Mutating a nanobody against a Sphingobium GntR family regulator

The starting design was a 119-residue nanobody, modelled with all three CDRs and some framework against a largely helical surface of a GntR family transcriptional regulator from Sphingobium. Numbering is sequential along each chain, not by an antibody scheme.

Target (possibly one domain of the protein): MKQTDSAQVASQRVADIVAEWILSGRLPPGSRIKQDEIATELHVSRIPVRDALRMLEARGLVTLRPNAGARVARSSGRDMELNYRMREALEPMLLAESLPHLVDIDIERMRETLHALRDAADVETFLPLDRQFHWIAFQRHQAPQLAQAVERLWDTGQSYRRAYAKLALKNGGRILHTEQELYFGAIERRELEIAQSALILHIRRTRTGLSSYGHLIDAEPVIRTSRL

Starting nanobody: QVQLQESGGGLVQSGGSLRLSCAASRNFPLNYESGWYRQAPGNQRELVASIIYESVIKYVDSVKGRFTISRDIAENTVYLQMNSLNPEDTAVYYCKGDEFRSPKIKDYWGKGTQVTVSS

Predicted starting complex, target first:
């Protein structure tokens, strides 16, 4: 591999790892990204780290300010509203591209994940399982541009998903579990229109539930709820 | 082109321990879920343990408390610490990764490593 290709590979690898740290919550929204610490941990120089941060800014996961350094991106309640409205429009389309191609092992994986979701006791267990549950249903798509758009909405909306998870776990999650059962039952029976309706209902109820808290998302890396 | 490479298998006495490692090349996509499967002669391949990121872990009942799965994201490596081994654990152990972010689901399998537990 030529030296230029090796440098690009290093920058891409750093970007992928830092993106996962952001999505897993190791680097919370609004936190400062310390380039020297990343370089030390990943055993690379500062150059590929800096280049990776520019890639992440282009993806909406990092903000770079000329004189204030790099921070994990933070989103507003207005951004949440638009993110979820786009999900309401695009995810039913993506489901339509995937559902006819799901096979029995996919359905069994969804069932197992659904059962694990019912037992999730904290946000860090809930979030990966919730993503797995939904993305198994999408995974057989043959629409890469649509899937990329939806994935970007999930990635940039991770703080909203954290806020929702806190709400769901605090109140025992009964409505959420009912919504997931209805959705999964339609998927299992290959009833596309019913599955799409259940998915839209879930996304919309989540959006309207989060909107009840006003701008709590704007103020903290971790969403606080006093009423839900 | 992308390869998962298992290591750490071998022959061990009952009650012993082994640690399996599964390394991917630095160009290997970062897996969403990683795991270990095993296949004994005459049986179907079964899940042993899986991990999402570094935290959401699942084990088959027969290995709970004895096996520990872990992941090093920076090194793109998945480990299986196997303690209190018994002859029923004898199998070929396979590493699996998958990626939900690609346009199509890609399952990646290693070539397998033999674990043999003698009485």
């Amino acid at each position: 591999m030529k030296q230029t290709d090796s440098a690009q590979v290093a920058s891409q690898r750093v970007a992928d790892i830092v993106a996962e740290w952001i999505l897993s919550g190791r680097l919370p929204p609004g936190s400062r990204i310390k380039q020297d610490e990343i370089a030390t941990e990943l055993h690379v120089s500062r150059i590929p780290v800096r280049d990776a941060l520019r890639m992440l800014e282009a993806r909406g996961l990092v903000t770079l300010r000329p004189n204030a350094g790099a921070r994990v991106a933070r989103s507003s309640g207005r951004d949440m509203e638009l993110n979820y409205r786009m999900r309401e429009a695009l995810e039913p389309m993506l489901l339509a591209e995937s559902l006819p191609h799901l096979v029995d092992i996919d359905i069994e994986r969804m069932r197992e994940t659904l059962h694990a979701l019912r037992d999730a006791a904290d946000v860090e267990t809930f979030l990966p399982l919730d993503r797995q549950f939904h993305w198994i249903a999408f995974q057989r798509h043959q629409a890469p541009q649509l899937a990329q758009a939806v994935e970007r909405l999930w990635d940039t909306g991770q703080s909203y998903r954290r806020a929702y998870a806190k709400l769901a776990l605090k109140n025992g999650g009964r409505i959420l579990h009912t919504e997931q059962e209805l959705y999964f039952g339609a998927i299992e029976r290959r009833e596309l229109e019913i599955a799409q309706s259940a998915l839209i209902l879930h996304i919309r109820r989540t959006r309207t539930g989060l909107s009840s808290y006003g701008h709590l998302i704007d103020a903290e890396p971790v969403i606080r709820t006093s009423r839900l | 082109q992308v390869q998962l490479q298992e290591s750490g298998g071998g022959l061990v006495q009952s009650g012993g321990s082994l640690r399996l490692s599964c390394a991917a090349s630095r160009n290997f996509p970062l897996n969403y879920e990683s795991g270990w499967y095993r296949q004994a002669p005459g049986n179907q391949r079964e899940l042993v343990a899986s991990i999402i990121y570094e935290s959401v872990i699942k084990y088959v009942d027969s290995v709970k408390g004895r096996f520990t799965i872990s992941r090093d994201i920076a090194e793109n490596t998945v480990y299986l610490q196997m303690n209190s081994l018994n002859p029923e654990d004898t199998a070929v152990y396979y590493c699996k990764g998958d990626e939900f972010r690609s346009p199509k689901i890609k399952d990646y399998w290693g070539k397998g490593t033999q674990v043999t537990v003698s009485s």

All structures here were computed, and every effect on binding was judged from a predicted interface, not measured.

CDR1 lay against the target's D16, E20, R131 and Q132, while CDR2 covered its T125, P128 and L129. In CDR3, F100 rested on the target's R109, I136 and Q139, and P103 sat by its H141 and P144. Salt bridges joined binder E33 and D98 to target R109, binder K58 to E112, binder R71 to E20 and binder R101 to E151. Mutations below are all in the binder, and each trial was built on and compared with the best design so far, the incumbent.

Trial 1. Y53V, in CDR2, ranked lower than the starting design. The tyrosine had lain against the target's E20 and P128, and with valine the complex could not be modelled reliably. A short, branched side chain probably could not span the space that the ring had filled.

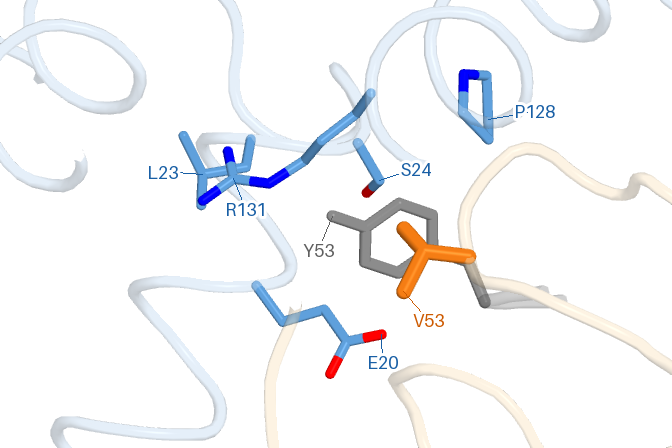
Y53V on the earlier design's pose near target E20, P128 and R131, with the old side chain gray, the new one orange and target residues blue. Here and below, any dashes link polar atoms that lie close in one sampled model; only those that persist from model to model count as bonds in the text.

Trial 2. K58S, also in CDR2, was expected to hurt binding. The lysine had formed a salt bridge with the target's E112, and the variant had no dependable placement. Serine has neither the charge nor the reach for that pairing, which may have mattered in the starting arrangement.

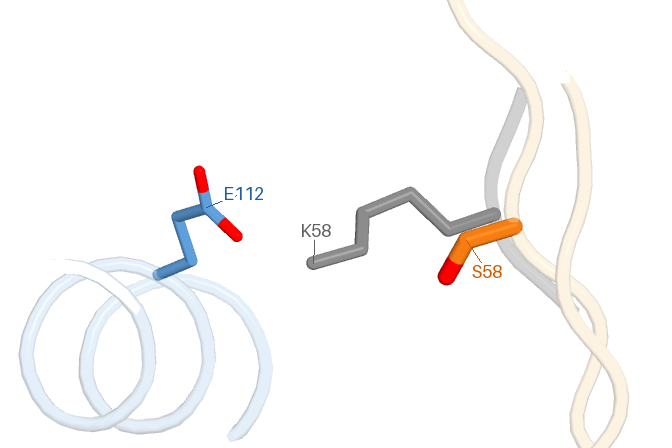
K58S beside target E112.

Trial 3. I52L/Y53L gave a poorer predicted binder. Both original CDR2 residues had touched the target's P128, and the double mutant's position was uncertain. Leucine kept both sites hydrophobic but changed the branching at 52 and removed the flat ring at 53, so either change of shape could have been responsible.

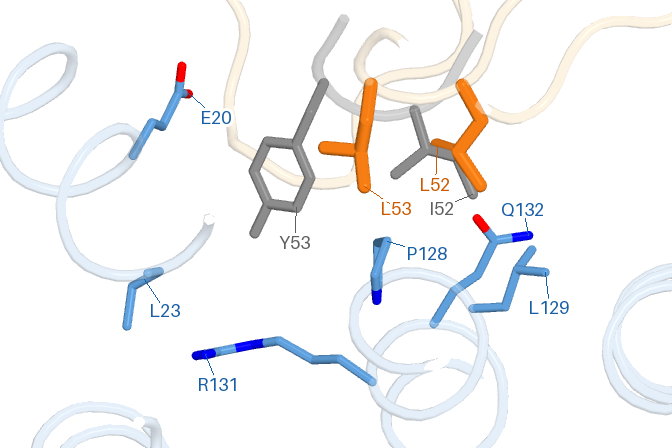
I52L/Y53L near target E20, P128, L129 and Q132.

Trial 4. Y53K/S55Y/I105W ranked lower. In CDR2, a flexible cation replaced the ring on the target's P128, and a bulky tyrosine replaced a serine that had only grazed its E124. In CDR3, tryptophan replaced the isoleucine resting on target Q139. No trustworthy complex emerged to show which change mattered, and the starting design remained the incumbent.

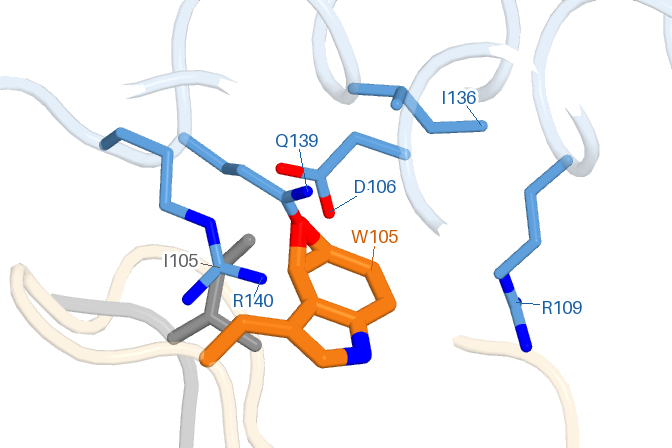
I105W near target R109, I136, Q139 and R140.

Trial 5. Y53W/E54G/P103F was a better predicted binder and became the incumbent. In CDR2, W53 hydrogen-bonded to the backbone of target P128 and lay against P128, R131 and W135. G54 just brushed target E20, where the glutamate had made no lasting contact. In CDR3, the proline had touched target P144 and made a backbone hydrogen bond to H141, whereas F103 settled among L94, W135, F138, A147, V150 and E151.

Elsewhere, binder R101 gained a salt bridge to D16, and S102 and K104 gained hydrogen bonds to H141. The binder lost its K58 salt bridge, its L30 contact with E20 and its Y32 hydrogen bond to P128. Burying aromatic rings around the target's W135 plausibly outweighed these losses, though no mutation was tested alone.

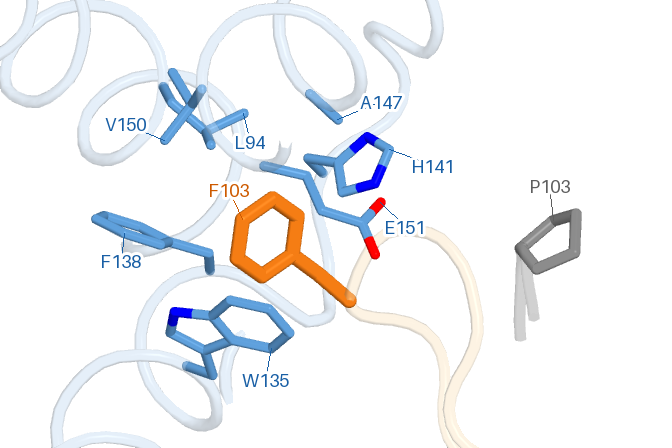
P103F among target L94, W135, F138, A147 and V150, with the old binder laid onto the new pose.

Trial 6. Y32H/W53L/V56L was expected to hurt. In CDR1, H32 gave up the tyrosine's contact with target Q132 and only skimmed R109. L53 still touched target P128 but lost the hydrogen bond and the reach to R131 and W135. L56 kept only L129 of the valine's T125, P128 and L129 patch. Coverage of this helix thinned at every mutated site, a likely reason for the drop.

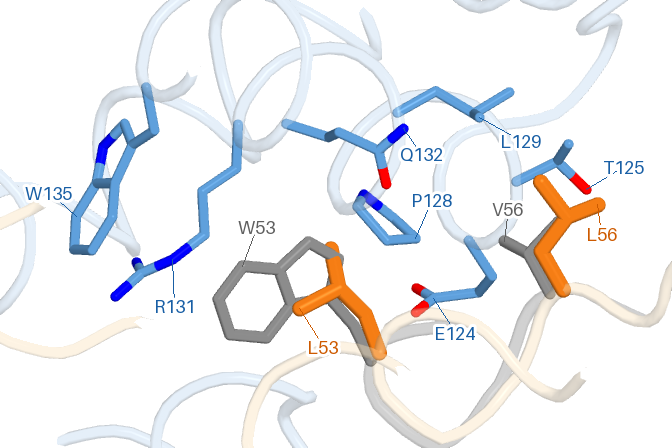
W53L/V56L near target T125, P128, L129, R131 and W135.

Trial 7. S102L, in CDR3, ranked higher and was carried forward. The backbone hydrogen bond to target H141 survived, and leucine added contact with Q148. Binder N27 also came to rest on target V9. As the only mutation, leucine earned the credit, probably by covering surface that serine was too small to reach.

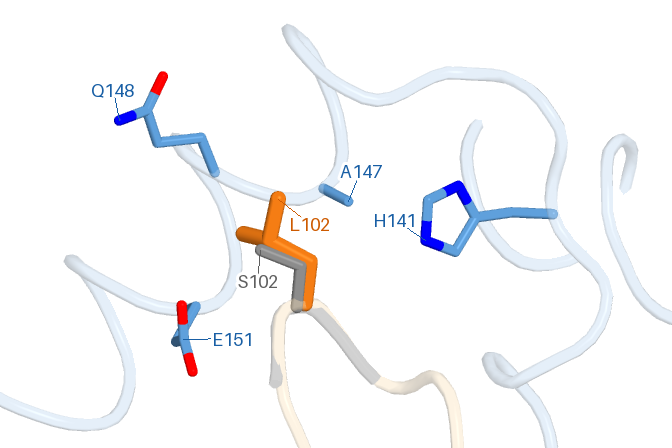
S102L near target H141, A147 and Q148.

Trial 8. Y32L/F100W/F103Y was a far poorer predicted binder. It removed the ring on target Q132, enlarged the one on W135 and added a hydroxyl to the one in the pocket by L94 and F138. The variant could not be placed with confidence. A hydroxyl can be costly in a snug nonpolar site, but the other two mutations were also suspects.

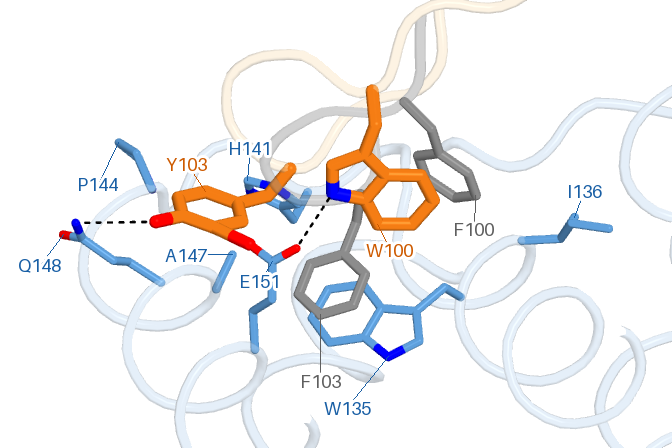
F100W/F103Y near target W135, I136, H141 and A147.

Trial 9. N27S/P29R/V56P ranked far lower. In the incumbent, N27 had touched target V9, P29 had grazed D16, and V56 had covered T125, P128 and L129. With no reliable model of the variant, contacts could not explain the result. Proline may have distorted CDR2, or arginine may have been repelled by the target's nearby R13.

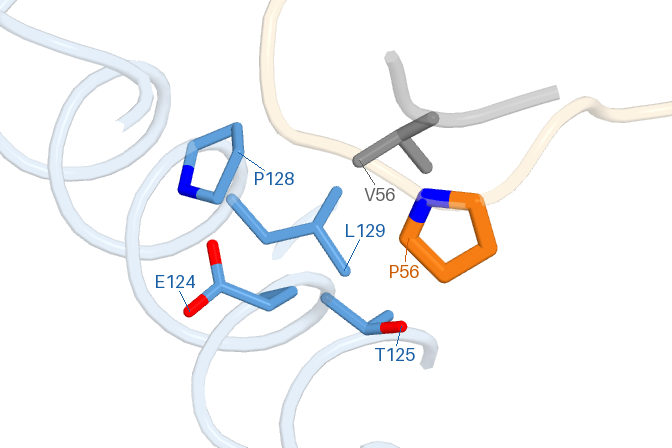
V56P on the earlier design's pose near target T125, P128 and L129.

Trial 10. W53R/L102S/F103A was expected to hurt badly. R53 kept touching target P128 but lost the hydrogen bond and brought a positive charge close to R131. S102 only brushed target H141 and E151. A103 touched target W135 and A147 and made a backbone hydrogen bond to E151, but no longer reached L94, F138 or V150. Repulsion and an emptied pocket probably both contributed.

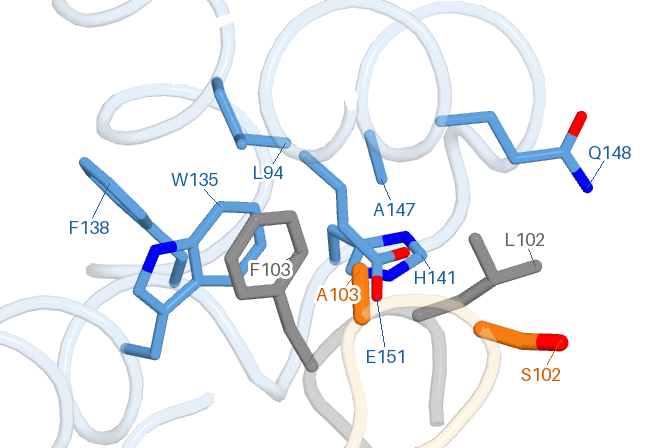
L102S/F103A near target L94, W135, F138, H141 and Q148.

Trial 11. K58R ranked about level with the incumbent and was not kept. The lysine no longer had a steady partner, and arginine only grazed the target's E112. Binder N31 and R101 gained contacts with D16 and Q12 respectively, while A74 lost its hydrogen bond to R13. Position 58 appeared to have become peripheral since trial 2, although both residues compared here were positively charged.

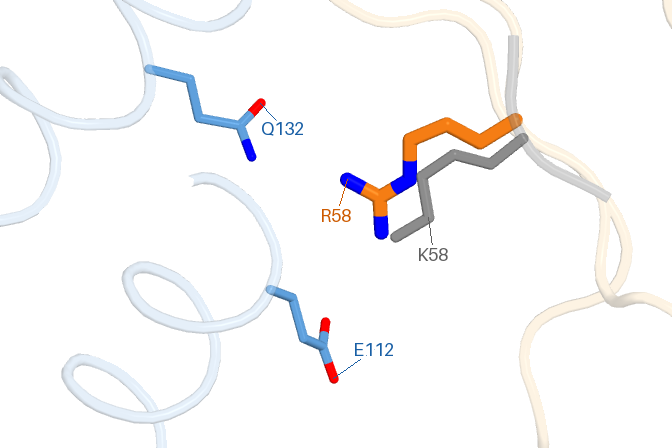
K58R near target E112 and Q132.

Trial 12. P29S/F100M was a far better predicted binder and took over as incumbent. In CDR1, where proline had scarcely met target D16, serine hydrogen-bonded to it and lay against R13. M100 rested on target W135, as phenylalanine had. Binder N31 and R101 gained contacts with D16 and Q12, and A74 lost its bond to R13, but similar shifts had brought no benefit in trial 11. Serine's hydroxyl, a freer CDR1 backbone or a closer fit by flexible methionine could each have helped, and the trial did not separate them.

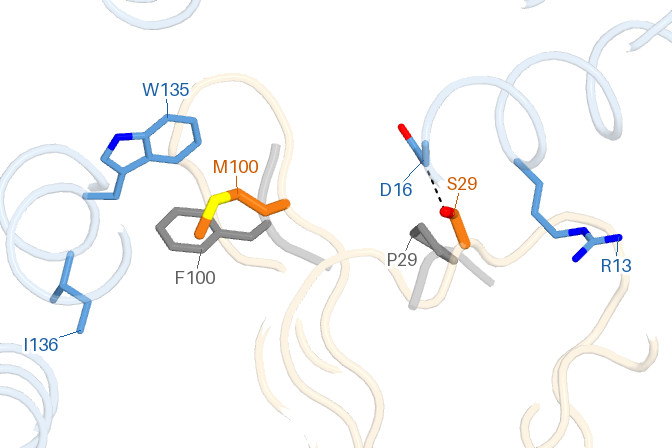
P29S/F100M near target R13, D16, W135 and I136.

Trial 13. W53Y/F103A ranked lower. Y53 lay on the target's P128, R131 and Q132, but without tryptophan's backbone hydrogen bond or its contact with W135. A103 retained only W135 from the whole pocket, and binder L102 slipped off A147. Both sites seemed to prefer their larger side chains, though the individual costs were unknown.

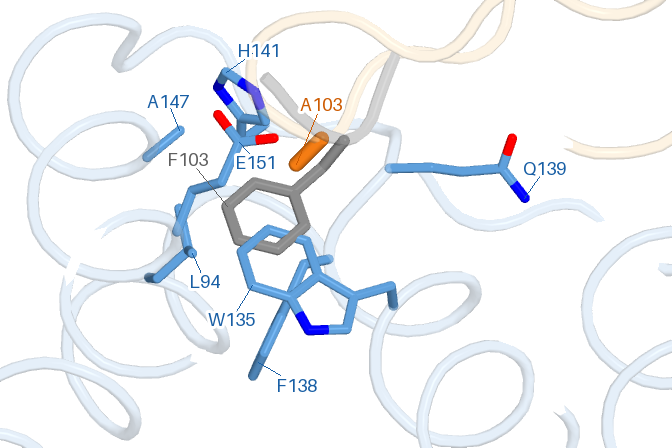
F103A near target L94, W135, F138 and A147.

Trial 14. E33D/D98S made no real difference to predicted binding, so the incumbent stayed. Shortening E33 in CDR1 broke its salt bridge with target R109, and S98 in CDR3 lost the aspartate's marginal contact with the same arginine. That pairing apparently added little, as often happens when water competes for the charges.

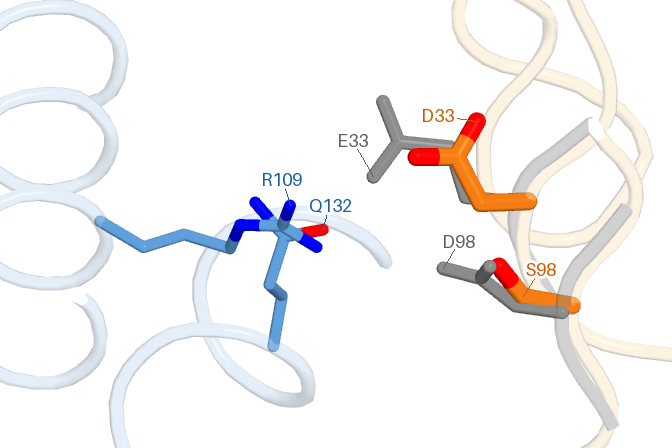
E33D/D98S near target R109 and Q132.

Trial 15. Y32R/L102D/F103Q ranked far lower. R32 lost the tyrosine's hold on target Q132, and D102 left A147 and Q148 and barely reached H141. Q103 hydrogen-bonded to target H141 and E151 but gave up L94, F138 and V150. Binder S29 and W53 also lost their hydrogen bonds. New polar contacts, including a salt bridge from binder D107 to R109, did not appear to make up for the lost nonpolar burial.

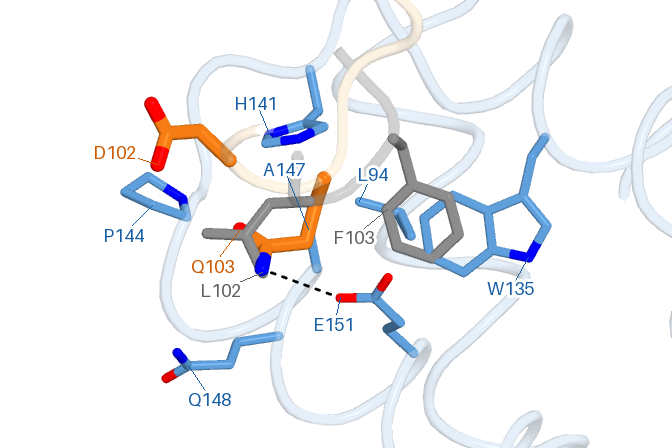
L102D/F103Q near target L94, W135, H141, Q148 and E151.

Trial 16. R26G/L102F was expected to hurt. Position 26 in CDR1 was marginal either way, brushing target S6 and R13 before and V9 after. F102 kept the links to target H141 and Q148 and added E151, but lost A147, while framework E75 lost its hydrogen bond to target H43. The contacts gave no clear cause, though the ring may have fitted less well, or glycine may have loosened CDR1.

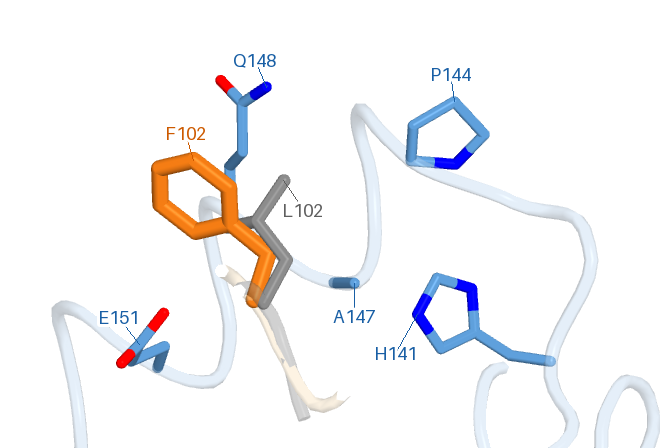
L102F near target H141, A147, Q148 and E151.

The best design overall came from trial 12 and carried P29S/Y53W/E54G/F100M/S102L/P103F. It was a far better predicted binder than the start, with a confidently modelled interface.

Final nanobody: QVQLQESGGGLVQSGGSLRLSCAASRNFSLNYESGWYRQAPGNQRELVASIIWGSVIKYVDSVKGRFTISRDIAENTVYLQMNSLNPEDTAVYYCKGDEMRLFKIKDYWGKGTQVTVSS

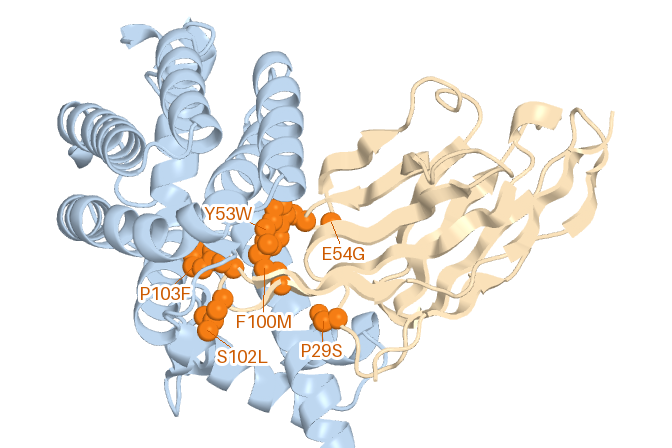
The final complex, with the target pale blue, the binder pale orange and side chains that differ from the start as orange spheres.

Taken together, the predictions favored nonpolar burial around the target's W135. That meant phenylalanine at binder 103, reaching L94, F138 and V150, and tryptophan at 53, covering P128 and R131 and bonding to the P128 backbone. Leucine suited 102, beside target A147 and Q148, and was the only improvement shown by a single mutation. Serine at 29, bonded to target D16, and methionine at 100, on W135, were favored as a pair. Binder Y32 on Q132 and V56 on P128 and L129 looked worth keeping, though they were only changed alongside other residues.

The predictions disfavored variants with small or positively charged residues at 53, alanine or polar groups at 103, and serine, aspartate or phenylalanine at 102, although much of that evidence came from combined mutations. Once the aromatic residues were in place, changes at the edge, facing the target's R109 and E112, barely moved predicted binding.